The surface this binder covers is a mostly helical face of a bacterial DUF2384 domain-containing protein, where hydrophobic side chains lie among polar and charged ones. The binder is an antibody Fv, numbered sequentially along each of its chains, VH and VL. None of these designs has been made or tested; structures and binding outcomes alike are computed.

The target: MQSLKNEIITPEMKEIKLMIAQTVAQRNSLKKQMQNWYDEHPREHFPSMRDLMLVDATLSKLDSFYKRLWDYNNL

The starting design: VH: QVQLVQSGAEVKKPGASVKVSCKASGYTFIFSIINWVRQAPGQGLEWMGDINLFLDEIQYDKKFQGRVTMTRDTSISTAYMELSRLRSDDTAVYYCARSTVAYIPEGGMDVWGQGTTVTVSS VL: DIQMTQSPSFLSASVGDRVTITCRASQGIDYNVAWYQQKPEKAPKRLIYAASSLQSGVPSRFSGSGSGTEFTLTISSLQPEDFATYYCQQSRFDGVTFGQGTKLEIK

At the start, VH T28 hydrogen-bonds to target E15, VH I30 rests on target F65, and VH F31 lies against target E12, E15, I16, M19 and F65. VH F54 covers target T58, K61 and L62, while VH L55 meets target A57, VH V101 meets target M19, and VL F93 reaches target R50 and D51. Each step mutates the template, meaning the best design so far.

Is VL F93->D good or bad for binding? Neither, by prediction, so the template stays. In CDR-L3, the phenylalanine lies against target R50 and D51, with a backbone hydrogen bond to D51. Aspartate still touches R50, but loses that bond and brings its negative charge close to that of D51. A new contact between VH P105 and target Q26 may offset the cost.

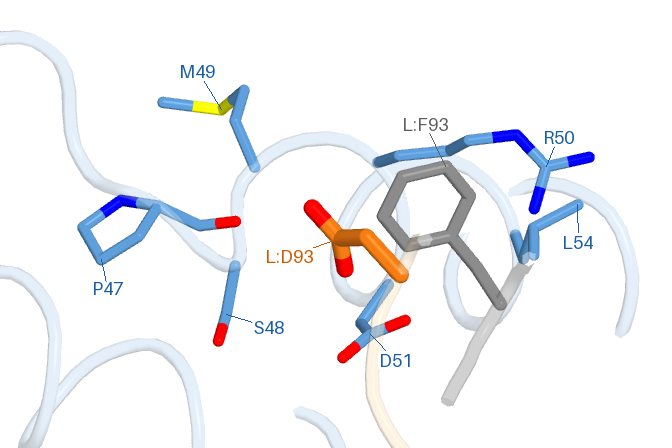
VL F93->D near target R50, D51 and L54, with the old side chain gray, the new one orange and target residues blue. These views use one predicted model apiece and draw its polar contacts as dashes; some don't hold up in repeat predictions, and the text doesn't count them.

Should VH P105->L be avoided? No, it boosts predicted binding and enters the template. Proline at this CDR-H3 position only grazes target Q26. Leucine settles against target Q26, L30, D51 and V55, and backbone hydrogen bonds to Q26 appear here and at VH A102. Leucine offers longer hydrophobic reach and restores the backbone NH that proline lacks, and either could help.

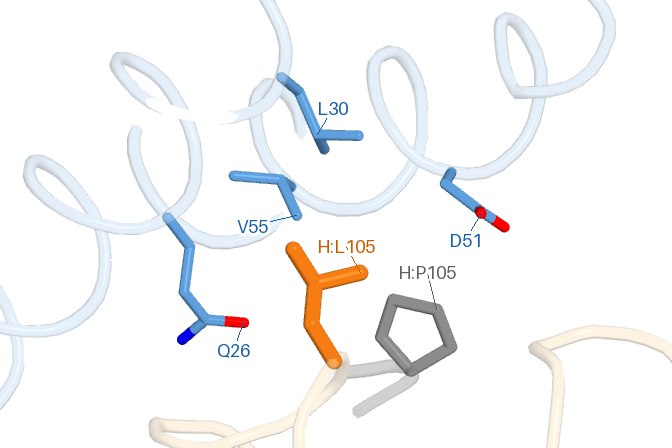
VH P105->L with target Q26, L30, D51 and V55.

After VH F31->D, how well does this binder bind? Far less well, the prediction says, and the template keeps phenylalanine. This CDR-H1 ring sits on target I16, M19 and F65, whereas the aspartate variant cannot be placed reliably on the target. A short, charged side chain probably covers this hydrophobic patch poorly and is costly to pull out of water.

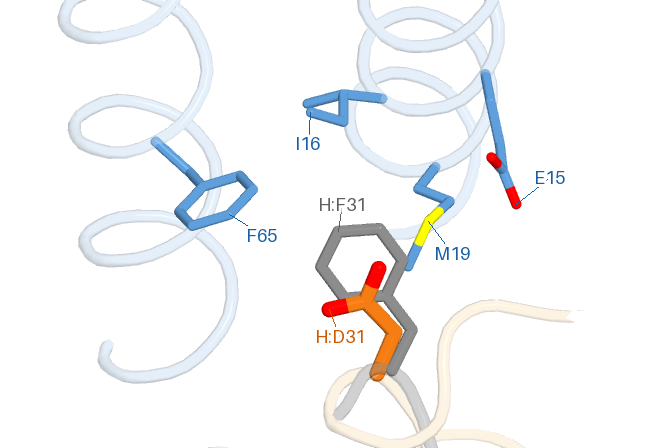
VH F31->D laid onto the template's pose, beside target E15, I16, M19 and F65.

Suppose you need a binder at least as good as the template: does VH V101->T with VH Y103->S clear that bar? No, it is predicted to fall short and is set aside. In CDR-H3, threonine brushes target M19 and T58 much as valine does. Serine gives up the tyrosine's packing and hydrogen bond with target Q22 and only skims target Q26. Elsewhere, VH F54 gains target F65 and VL D30 bonds to target Q33. The cost could lie in the added polarity of threonine, the change to serine, or both.

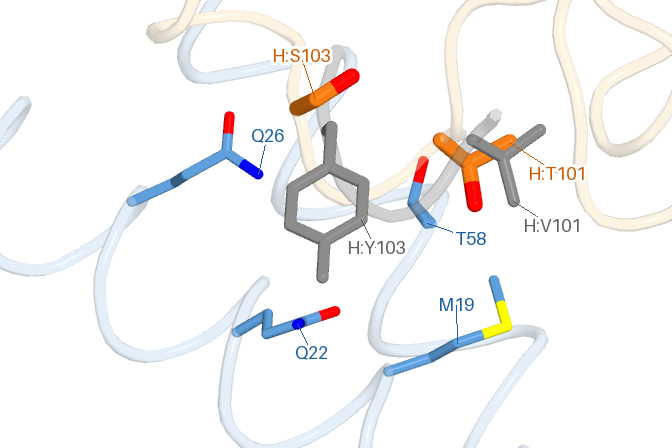
VH V101->T and VH Y103->S with target M19, Q22, Q26 and T58.

Is VH Y103->G with VH L105->H an improvement or a regression? Neither: modelled binding is on par, and the template stands. Glycine loses the hydrogen bond to target Q22, and histidine retains only target D51 among the leucine's partners. The backbone bonds from VH positions 102, 104 and 105 to target Q26 disappear, while VH F54 gains target F65. The contacts do not explain why so much loss is tolerated.

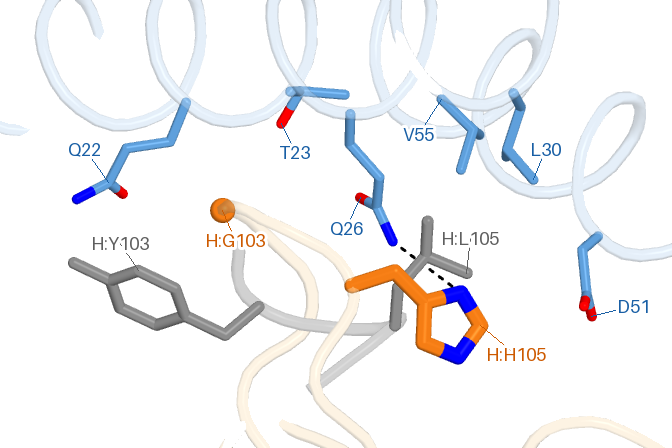
VH Y103->G and VH L105->H with target Q22, Q26, L30, D51 and V55.

Would you judge that VH Y103->L with VL F93->G makes a better or a worse binder? A better one, as computed, and both mutations join the template. Leucine stays against target Q22 without the tyrosine's hydrogen bond. Glycine trades the ring's contact, now with target L54, for backbone hydrogen bonds to target R50 and D51. VH E57 also forms a salt bridge with target R50, VL D30 bonds to target Q33, and VH F54 reaches target F65. Removing the ring may let CDR-L3 approach more closely, though neither mutation can be credited alone.

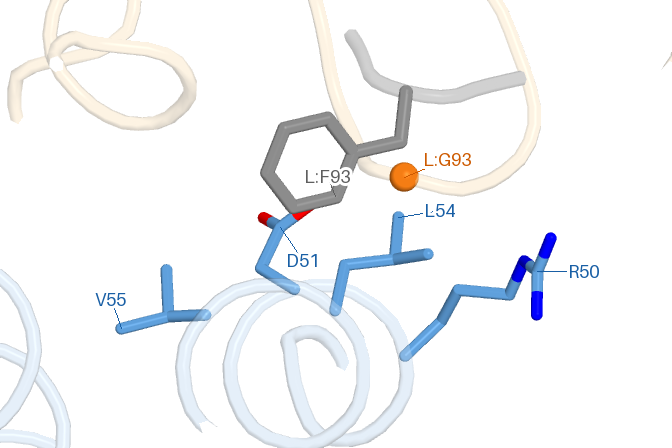
VL F93->G with target R50, D51, L54 and V55.

Good or bad for binding: VH S99->V? Good, according to the prediction, so valine is carried forward. Neither residue, at the base of CDR-H3, makes lasting contact with the target. However, VH I104 now meets target V55 and VL R92 meets target P47, suggesting that the branched, nonpolar side chain helps indirectly by positioning the loops.

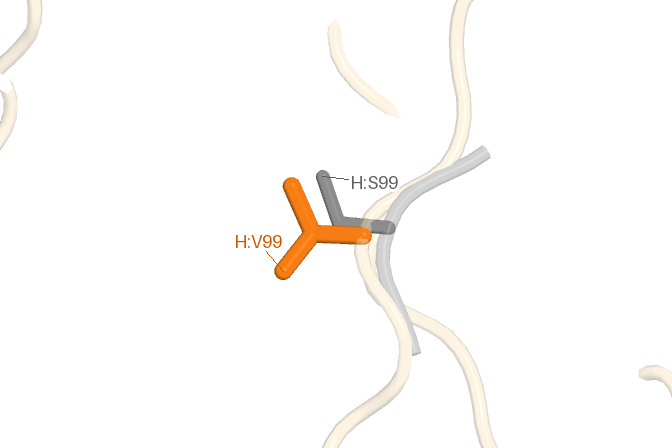
VH S99->V, with no target residue close enough to be drawn.

Should the pairing of VH F31->I and VH F54->D be avoided? Yes, predicted binding drops sharply, and the template is unchanged. VH F31 lies on target E15, I16, M19 and F65, and VH F54, in CDR-H2, on target T58, K61, L62 and F65. Without these rings, no dependable binding arrangement emerges. The likely cause is lost hydrophobic coverage, although the share due to each mutation is unknown.

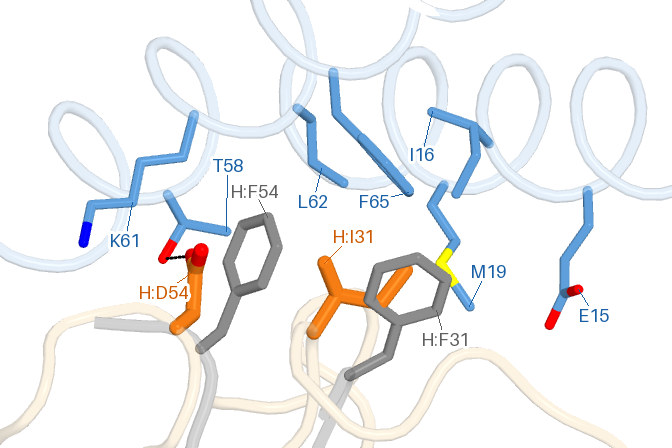
VH F31->I and VH F54->D laid onto the template's pose, beside target I16, M19, T58, K61, L62 and F65.

How well does the binder bind after VH A102->P? Less well, by prediction, so alanine stays. Both residues touch target M19 and Q22 and make a backbone hydrogen bond to target Q26. Around them, however, VH I104 loses its bond to Q26, VH V101 leaves target T58, and VH F31 leaves target E15. Proline's rigidity may shift CDR-H3 in a way that new contacts, from VL R92 to target P47 and VL D94 to target R50, cannot repay.

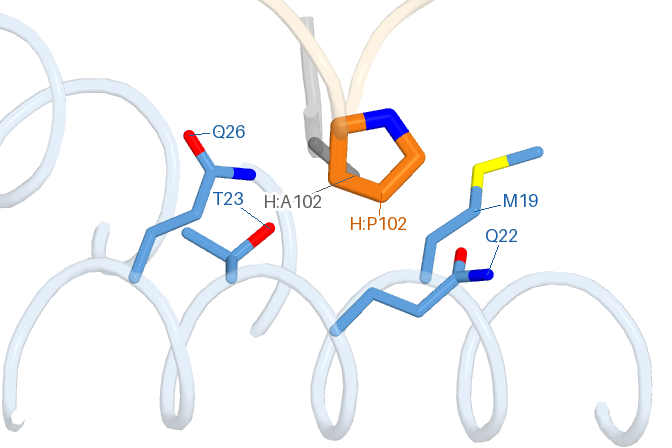
VH A102->P with target M19, Q22, T23 and Q26.

If the bar is to bind at least as well as the template, does VH A102->N clear it? Yes, it is predicted to match the template, though it does not replace it. Asparagine keeps the contact with target M19 and hydrogen-bonds to target Q22, while the backbone bond to target Q26 goes. This looks like an even exchange between polar partners.

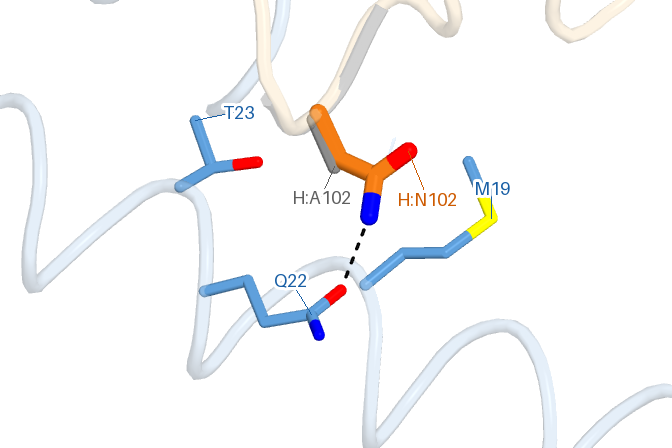
VH A102->N with target M19, Q22 and T23.

In terms of binding, is VH L103->T an improvement or a regression? Neither, as modelled, and leucine remains. Leucine rests on target Q22, whereas the smaller threonine only brushes Q22 and Q26; meanwhile VH L105 picks up target D51. A large side chain at VH position 103 appears dispensable.

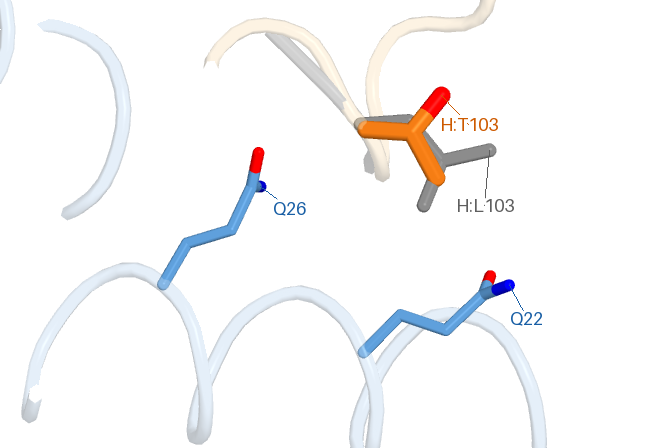
VH L103->T with target Q22 and Q26.

Can you tell whether VH V101->Y with VL R92->Q gives a better or a worse binder? A much worse one is predicted, and neither mutation is kept. In the template, the valine sits against target T58 and the arginine against target P47; the variant has no trustworthy placement. Tyrosine may be too bulky for the valine's space, but the loss of arginine could matter too.

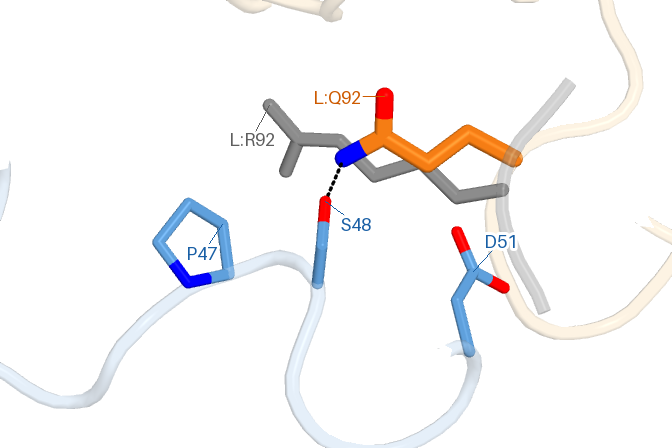
VL R92->Q with target P47, S48 and D51.

Is VL D30->S good for binding, or bad? It is predicted to be neither, and the template keeps aspartate. This CDR-L1 residue leans on target Q33, which serine scarcely reaches, while VL R92 gains a hydrogen bond to the backbone of target P47. The negative charge seems to contribute little here.

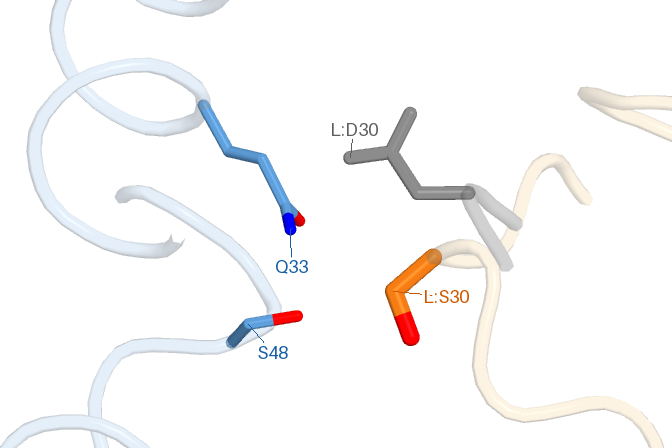
VL D30->S with target Q33 and S48.

Should you avoid VL N32->P? Not necessarily; its computed effect is neutral, leaving the template as it is. Asparagine only grazes target D51, proline has no lasting contact, and VL D30 slips away from target Q33. These CDR-L1 contacts apparently bear little of the load.

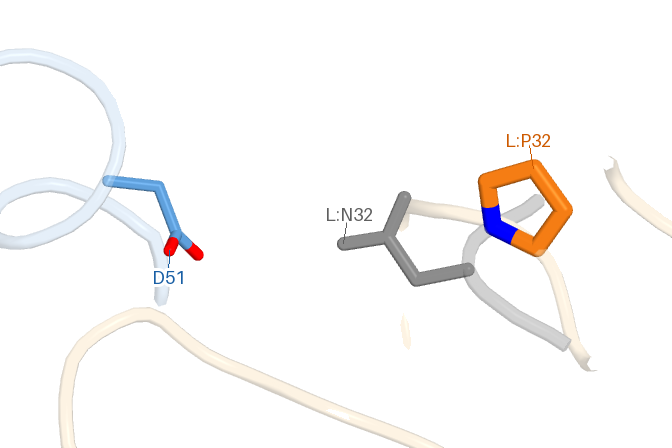
VL N32->P with target D51.

After VH T100->L, how well should the binder bind? Better than before, the prediction says, and this variant becomes the template. Neither threonine nor leucine at this CDR-H3 position holds a steady contact with the target, and nothing is gained elsewhere, so the contacts leave the result unexplained. Better packing within the antibody is one possibility.

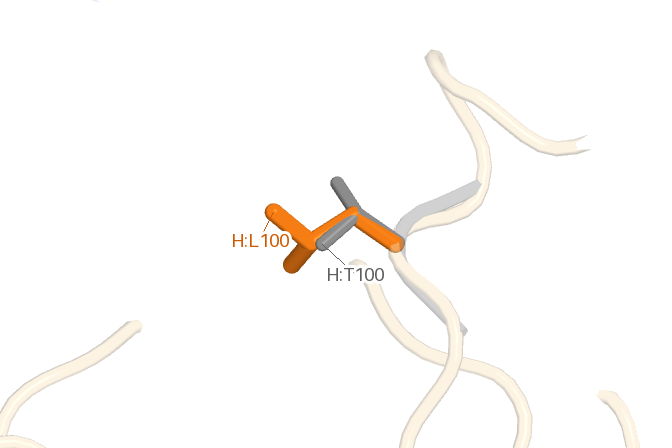
VH T100->L, with no target residue near enough to be shown.

You again need at least the template's binding: does VL Y31->L deliver it? Yes, it is expected to bind about equally well, and the template stays. The CDR-L1 tyrosine lies against target Q33, whereas leucine finds no steady partner. VH I30 and VH F31 also lose touch with target F65, so not every contact on that patch seems essential.

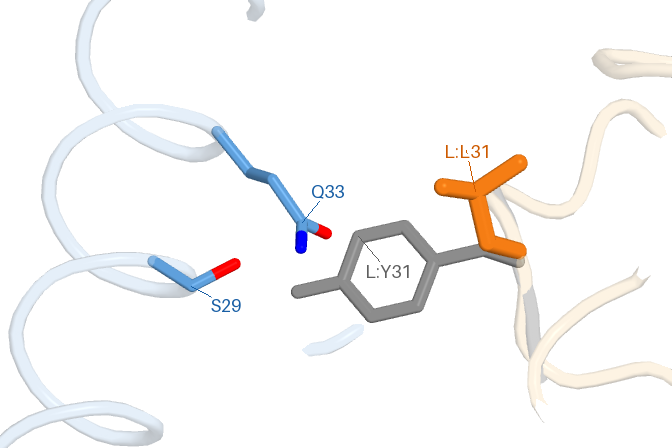
VL Y31->L with target S29 and Q33.

Is VL D94->G an improvement on the template or a regression? Neither; predicted binding is comparable, and aspartate is retained. Both residues in this CDR-L3 position only skim target R50. The salt bridge between VH E57 and target R50 is lost, which suggests that it adds little, as is common for charge pairs that compete with water.

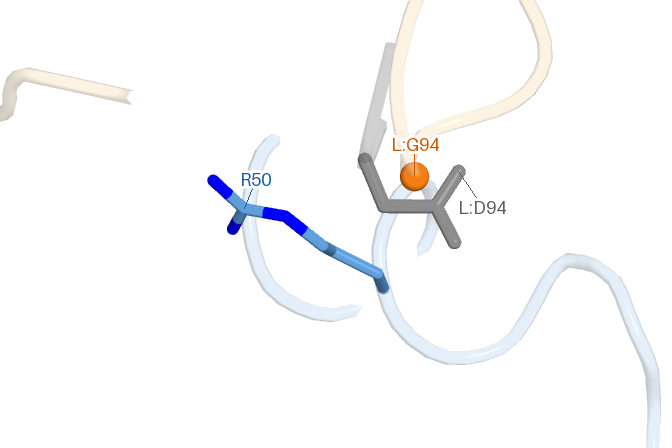
VL D94->G with target R50.

The best design overall carries VH S99->V, T100->L, Y103->L and P105->L, together with VL F93->G. It is predicted to bind far better than the start, and its interface is modelled with confidence.

Its sequence: VH: QVQLVQSGAEVKKPGASVKVSCKASGYTFIFSIINWVRQAPGQGLEWMGDINLFLDEIQYDKKFQGRVTMTRDTSISTAYMELSRLRSDDTAVYYCARVLVALILEGGMDVWGQGTTVTVSS VL: DIQMTQSPSFLSASVGDRVTITCRASQGIDYNVAWYQQKPEKAPKRLIYAASSLQSGVPSRFSGSGSGTEFTLTISSLQPEDFATYYCQQSRGDGVTFGQGTKLEIK

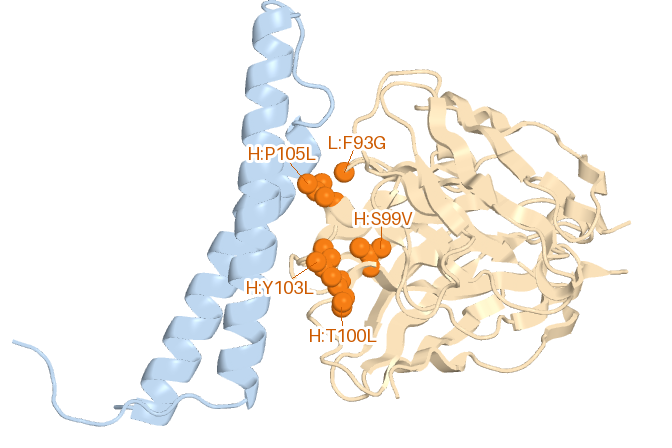
The whole final complex, with the target pale blue, the binder pale orange and the side chains that differ from the start as orange spheres.

What, then, does this target want from a binder? The predictions favor broad hydrophobic cover on its helices, with phenylalanine at VH 31 over target I16, M19 and F65, and at VH 54 over target T58, K61, L62 and F65. The evidence is firmest for VH 31, since VH 54 changes only alongside it.

In CDR-H3, they favor nonpolar valine and leucine at VH 99 and 100, although neither holds a steady target contact, and leucine over proline at VH 105, beside target L30. The loop's backbone bonds to target Q26, though a variant without those bonds holds level. Alanine or asparagine suits VH 102, and leucine or threonine suits VH 103. Glycine at VL 93, favored together with leucine at VH 103, offers its backbone to target R50 and D51, while VL 30, 31, 32 and 94 each tolerate the substitution tried.

The predictions argue against aspartate at VH 31, replacing both VH phenylalanines at 31 and 54, and proline at VH 102. Valine is also the safer choice at VH 101, since the variants with a polar or bulky replacement fare worse, although each carries a second mutation.